Mutational analysis of a minibinder against a DUF2147 domain-containing protein

The target is a DUF2147 domain-containing protein from Pararhodobacter.

Target sequence: MKNLYVAISVLALSASAAWADPAEGRWSTQPDDNGNTGVVTISMCGNTLCGVLGQPRDASGNPMESENTGRRIVWDMEPRGSGQYRGGRIWAPDRDQEYRATMDLAGDRLTVSGCFLVICREQVWTRID

Starting binder sequence: GESPEETIDKLLSGDVDGYSFEEILSNLLWLTRVKSEEEKEEYRKILKKKLKKKRKKKKKKKQ

The predicted pose of the binder on its target:
Amino acid sequence: MKNLYVAISVLALSASAAWADPAEGRWSTQPDDNGNTGVVTISMCGNTLCGVLGQPRDASGNPMESENTGRRIVWDMEPRGSGQYRGGRIWAPDRDQEYRATMDLAGDRLTVSGCFLVICREQVWTRID
Amino acid sequence: GESPEETIDKLLSGDVDGYSFEEILSNLLWLTRVKSEEEKEEYRKILKKKLKKKRKKKKKKKQ
């Protein structure tokens, strides 16, 4: 204890595993008509956010096979402060089409919008971790 | 919510000149999450009528 030259190294490591942005993490997509959900991992890719689709799950939570696992489905999503994200793009698997996209973060809920012209469609994703 | 007519009026308030009827319709159906074939046909009929009218009025203004 008085030989502190060894004990000084015990000070808590500042694990600044800092989140670059509050929207980062794993998100469960809104359940479809069969109760199936997707998993999207959101992370910074440069100065914007990207989202990569993971393995989907059925209504019981069991993993499902998907050709789209590993695919980037959200990109260019720009943080604007106060839980707002604009300027992004989203790829819709059922349409095989790209749309202008936005996100709005509120706690463990992420409202994701895809837009054609002035009309938008919303979906709410729920944080997993 | 919004009726099919209201949704289509909002959509057509934007610049649709670069899109075919089928492109506009397919995106409209995706955006509204319409599933039944009866509802899809309702959107098709309303869009066809309103888009034709919009494009006819635009032609007259160019004359």

All structures and effects described here come from computational prediction, and none has been confirmed by experiment.

(1) The prediction for W30Y is improved binding to the target. In the binder's second helix, Trp30 lies against target Ala92, Arg95, Tyr99 and Arg121, with a hydrogen bond to Asp94 and a backbone hydrogen bond to Arg121. Tyrosine keeps both bonds and trades the packing against Arg121 for packing against Asp94. Nearby, binder Asn27 and Leu31 both settle against target Tyr99, and Leu31 exchanges Cys120 for Cys115. The smaller ring may let the helix seat more closely while still offering an aromatic face and a polar group. This mutant becomes the current lead.

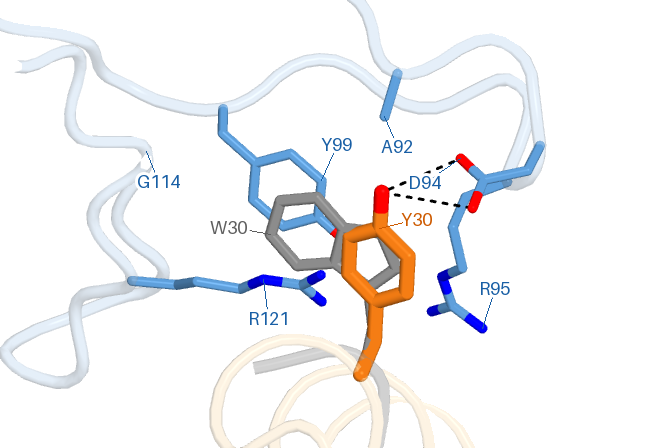
W30Y, with the old side chain in gray, the new one in orange, and target residues including Asp94, Arg95, Tyr99 and Arg121 in blue. Throughout, dashed lines are the polar contacts of just the one model drawn; the text follows the consensus of the predictions, so the two can differ.

(2) With I24L, the binder is predicted to bind more tightly. Ile24, in the second helix, only grazes target Phe116, whereas leucine packs against it. Leucine branches farther from the backbone and generally suits helices better, and either property could help it meet the ring. The contacts of binder Asn27 with target Tyr99 and of Leu31 with Cys115 lapse, apparently at little cost. I24L is carried forward.

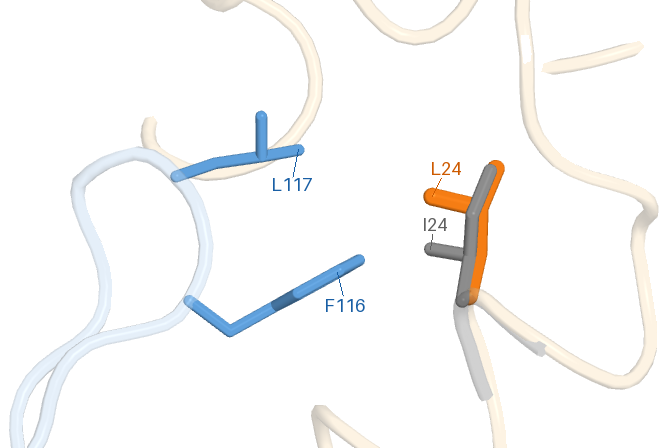
I24L beside target Phe116 and Leu117.

(3) With L31W applied, binding is expected to be greatly reduced. Leu31, also in the second helix, sits among target Tyr99, Phe116, Ile119 and Arg121. Tryptophan reaches Gly114 and Cys115 but gives up Ile119. Binder Leu28 also leaves Ile119, and two hydrogen bonds disappear, from Asn27 to target Gln97 and from binder Arg33 to the backbone of Glu122. The rigid indole is probably too bulky to fit without displacing its neighbours, and the mutation is discarded.

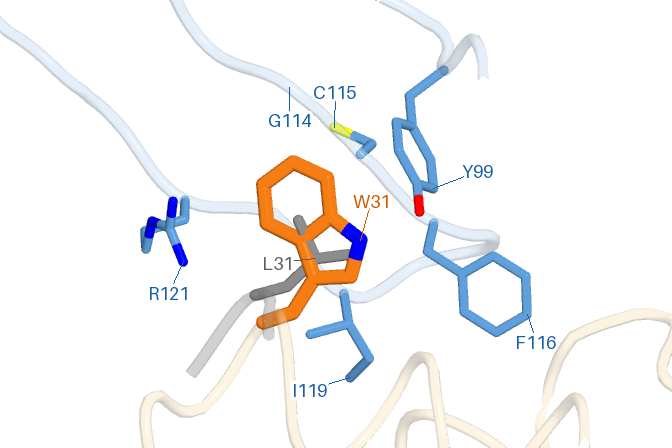
L31W among target Tyr99, Gly114, Cys115, Phe116, Ile119 and Arg121.

(4) The double mutation N27S/L31Y brings a steep decline in predicted binding. In the current lead, Asn27 of the second helix hydrogen-bonds to target Arg95, Gln97 and Tyr99 and rests on Phe116, one turn from Leu31. The mutant cannot be placed reliably on the target, so its contacts are unknown. Serine may be too short to sustain those bonds, and tyrosine may crowd the site as tryptophan seems to, but the two effects cannot be separated. Neither mutation is kept.

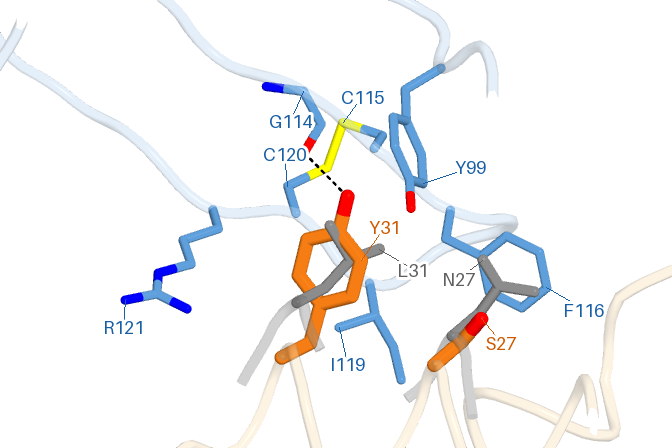
N27S/L31Y, shown with target residues including Tyr99, Phe116, Ile119 and Arg121.

(5) For the Y30L mutant, computed affinity falls far below that of the current lead. Leucine still touches target Arg95 and Tyr99, but it loses the packing of Tyr30 against Ala92 and Asp94 and the hydrogen bonds to Asp94 and Arg121. Binder Asn27 no longer bonds to Arg95, and Leu28 parts from Ile119. Hydrophobicity alone seems insufficient in this partly charged site, where tyrosine offers both reach and a hydroxyl. Tyr30 stays.

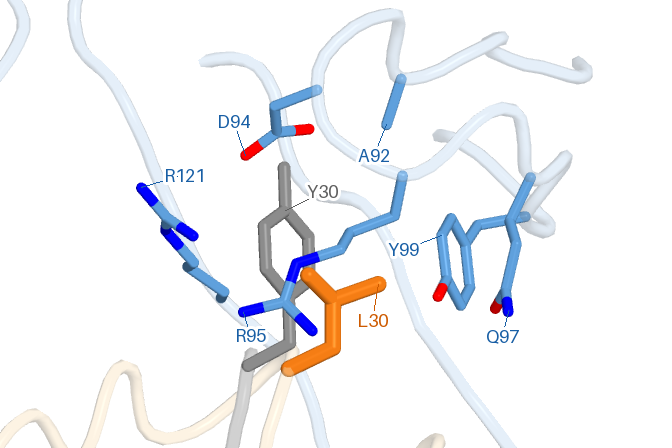
Y30L with target Ala92, Asp94, Arg95, Gln97, Tyr99 and Arg121.

(6) L31V is predicted to be strongly detrimental. Valine retains target Ile119 and Arg121 and adds Cys120, but it falls short of the two aromatic residues that leucine touches, Tyr99 and Phe116. Binder Arg33 loses its bond to the Glu122 backbone, and a new contact between binder Tyr19 and target Leu117 does not compensate. Taken with L31W, this suggests that the site can be underfilled as well as overfilled, although valine's poor fit to helices may also contribute. The current lead is unchanged.

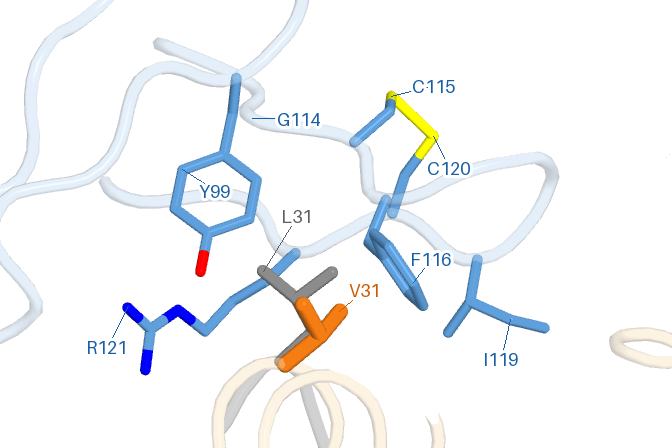
L31V amid target residues including Tyr99, Phe116, Ile119, Cys120 and Arg121.

(7) The prediction for S26Q is essentially unaltered binding. Ser26, in the second helix, hydrogen-bonds to target Arg95, which the longer glutamine merely brushes. Binder Asn27 also loses its bond to Gln97, while Leu31 regains Cys115. The serine bond therefore seems dispensable, perhaps because Arg95 has other partners on the binder. With no clear gain, the mutation is not adopted.

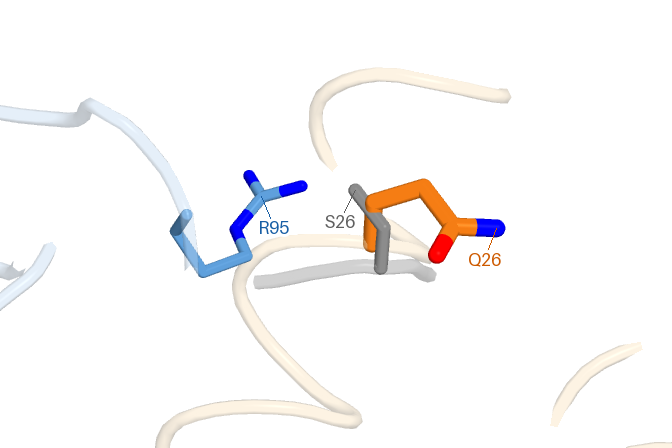
S26Q next to target Arg95.

(8) With S13T/L31M, the binder appears in the prediction to bind more tightly. Position 13, in the first helix, makes only glancing contact with target Val118 as either serine or threonine. Met31 keeps all of leucine's partners, target Tyr99, Phe116, Ile119 and Arg121, and adds Gly114, Cys115 and Cys120. Binder Tyr30 also gains a further hydrogen bond to Arg121. A long, flexible, unbranched side chain could fill space that valine cannot reach without the crowding of a ring. The contacts thus point to methionine, although neither mutation is tested alone. Both enter the current lead.

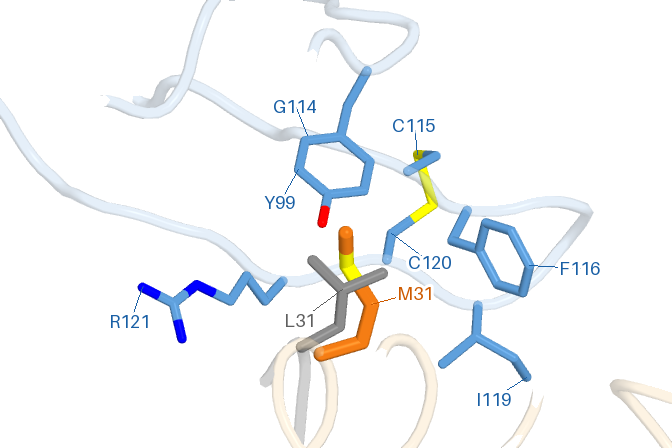
L31M with target Tyr99, Gly114, Cys115, Phe116, Ile119, Cys120 and Arg121.

(9) With Y30D applied, modelled binding is sharply reduced. Tyr30 by now packs against target Asp94, Arg95, Tyr99 and Arg121 and bonds to Asp94 and Arg121, but aspartate touches only Arg95. Binder Ser26 and Asn27 lose their bonds to Arg95, Asn27 loses Gln97 as well, and binder Arg33 comes near the like-charged Arg95. An acid might seem suited to a site with two arginines, yet this one is short and may be repelled by Asp94. Since leucine also fares badly, loss of the hydrogen-bonding aromatic side chain is the likelier common cause. The mutation is rejected.

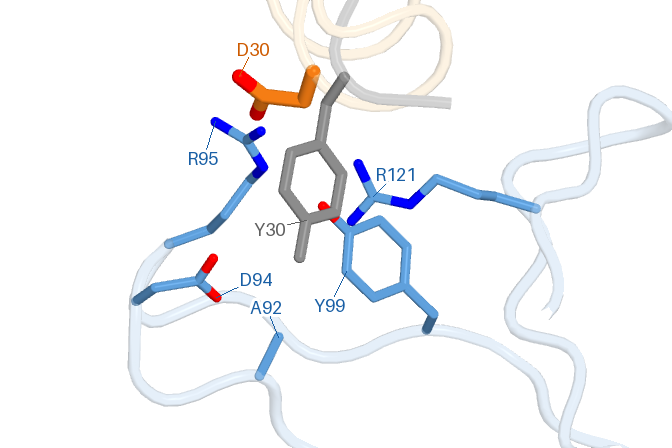
Y30D with target Ala92, Asp94, Arg95, Tyr99 and Arg121.

(10) The pair T7V/R33Q produces no appreciable change in predicted binding. In the first helix, valine packs against target Ile119 just as the similarly shaped Thr7 does. Binder Arg33, in the loop after the second helix, lies against target Arg121 despite their shared charge and bonds to the Glu122 backbone. Glutamine keeps the packing and removes the charge conflict, but the Glu122 bond is lost, as is one bond from binder Tyr30 to Arg121. These effects may offset one another, and the current lead stands.

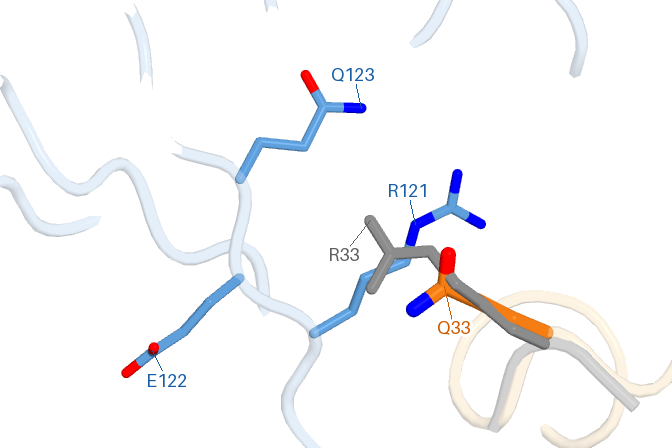
R33Q beside target Arg121, Glu122 and Gln123.

(11) For the K10L/S26E mutant, computed affinity stays about level. Lys10, in the first helix, packs against target Val118 and Ile119, and leucine does the same, which suggests that the hydrocarbon part of lysine already serves this nonpolar patch. Glu26 gives up the serine's hydrogen bond and makes only slight contact with target Arg95, forming no salt bridge despite its complementary charge. Neither mutation is carried forward.

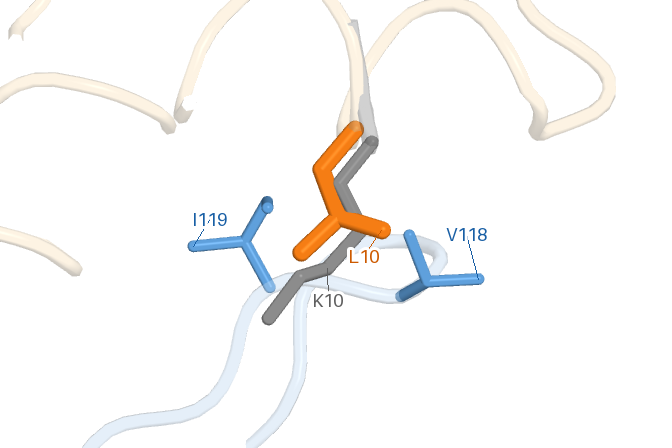
K10L against target Val118 and Ile119.

(12) E23A is predicted to be of little consequence. Glu23, in the second helix, has only marginal contact with target Phe116, and the same is true of alanine. Removing the charge and most of the side chain alters no other contact, as expected of a position at the rim of the interface. The current lead keeps Glu23.

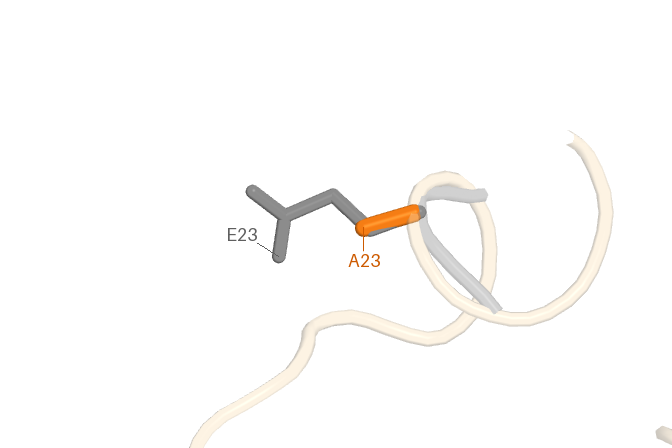
E23A, with no target residue near enough to be drawn.

(13) The prediction for Y19W/N27L is severely impaired binding. Tyr19, in the loop between the first two helices, lies against target Phe116 and Leu117, while Asn27 bonds to Arg95, Gln97 and Tyr99. No dependable bound arrangement emerges for the mutant. Leucine resembles asparagine in size but cannot form its side-chain hydrogen bonds, which is a plausible cause, though the larger ring at position 19 could also be responsible. Both mutations are dropped.

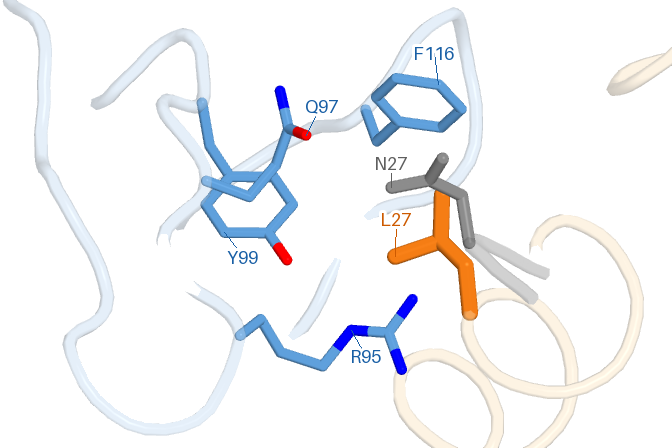
N27L with target Arg95, Gln97, Tyr99 and Phe116.

(14) With N27M, the binder is predicted to bind far less tightly. Methionine packs against target Gln97, Tyr99 and Phe116 but replaces none of the hydrogen bonds of Asn27. Binder Tyr30 also loses a bond to Arg121, and Met31 withdraws from Gly114. This single mutation isolates position 27 and suggests that nonpolar packing cannot stand in for an amide that both donates and accepts hydrogen bonds. That reading also fits the double mutants carrying serine or leucine here. Asn27 is retained.

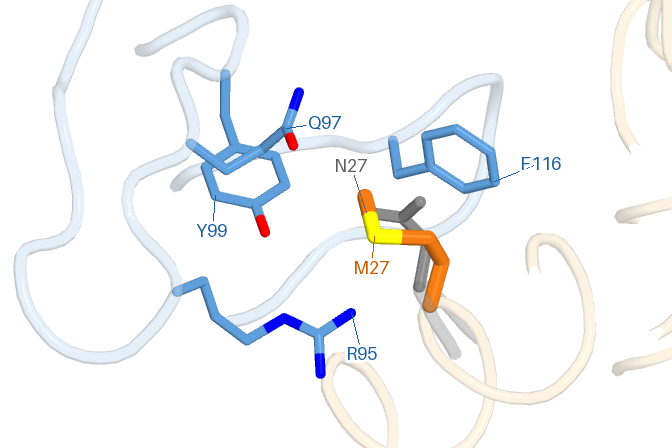
N27M with target Arg95, Gln97, Tyr99 and Phe116.

(15) With D15N applied, binding is expected to be maintained. Asp15, in the loop after the first helix, scarcely reaches target Leu117, and asparagine sits no differently. Neither has a polar partner on the target, so the charge probably matters little. The current lead remains as it is.

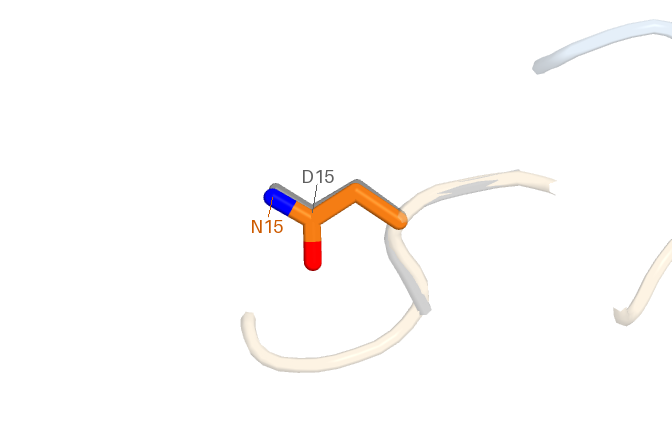
D15N, with no target residue close enough to appear.

(16) The double mutation S26N/R33T leaves predicted binding much the same. Asn26 only skims target Arg95, losing the serine's hydrogen bond as glutamine and glutamate do. Thr33 still packs against target Arg121 and avoids the like-charge pairing, but the bond to the Glu122 backbone and one from binder Tyr30 to Arg121 are lost. This repeats the pattern seen with Gln33 and suggests that both positions are tolerant. The mutations are not adopted.

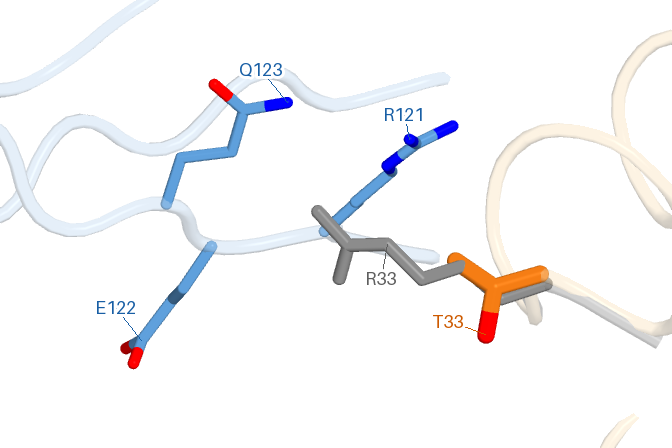
R33T beside target Arg121, Glu122 and Gln123.

The best design overall is the eighth mutant, which carries S13T/I24L/W30Y/L31M. Its interface is modelled with confidence, and its predicted binding is far better than that of the starting design.

Final binder sequence: GESPEETIDKLLTGDVDGYSFEELLSNLLYMTRVKSEEEKEEYRKILKKKLKKKRKKKKKKKQ

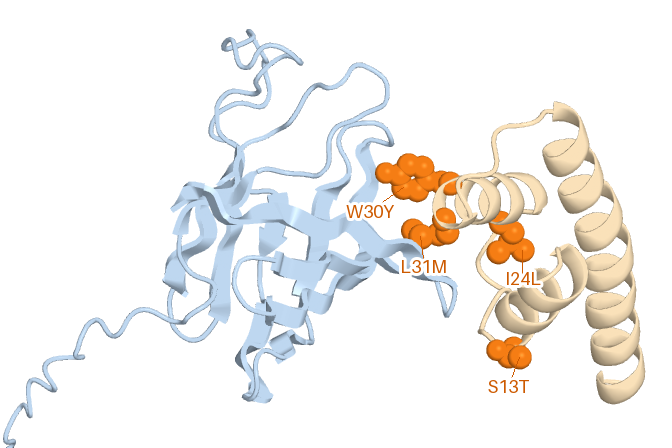
The final complex, with the target in pale blue, the binder in pale orange and the side chains that differ from the start as orange spheres.

For this target, the predictions favor an interface carried by binder positions 27, 30 and 31, on one face of the second helix. Position 27 calls for asparagine, whose amide links target Arg95, Gln97 and Tyr99. Position 30 calls for an aromatic side chain able to hydrogen-bond to target Asp94, with tyrosine preferred to tryptophan. Position 31 calls for a nonpolar side chain long and pliable enough to span target Tyr99, Phe116 and Ile119. Leucine serves here, and methionine, tested only together with S13T, makes the most extensive contacts.

Around this core, the predictions favor nonpolar cover of the target's Phe116 to Ile119 segment. Leucine is preferred to isoleucine at binder position 24, and Thr7, Lys10, Leu11, Tyr19 and Leu28 supply further packing. Binder Lys35 forms a salt bridge with target Asp33, but its importance is untested. Binder positions 7, 10, 15, 23, 26 and 33 accept the substitutions tried, several of them only in pairs, without evident gain. The changes to avoid are those predicted to disrupt the core: a nonpolar residue at 27, a short or purely aliphatic one at 30, and a bulky ring or short branched side chain at 31.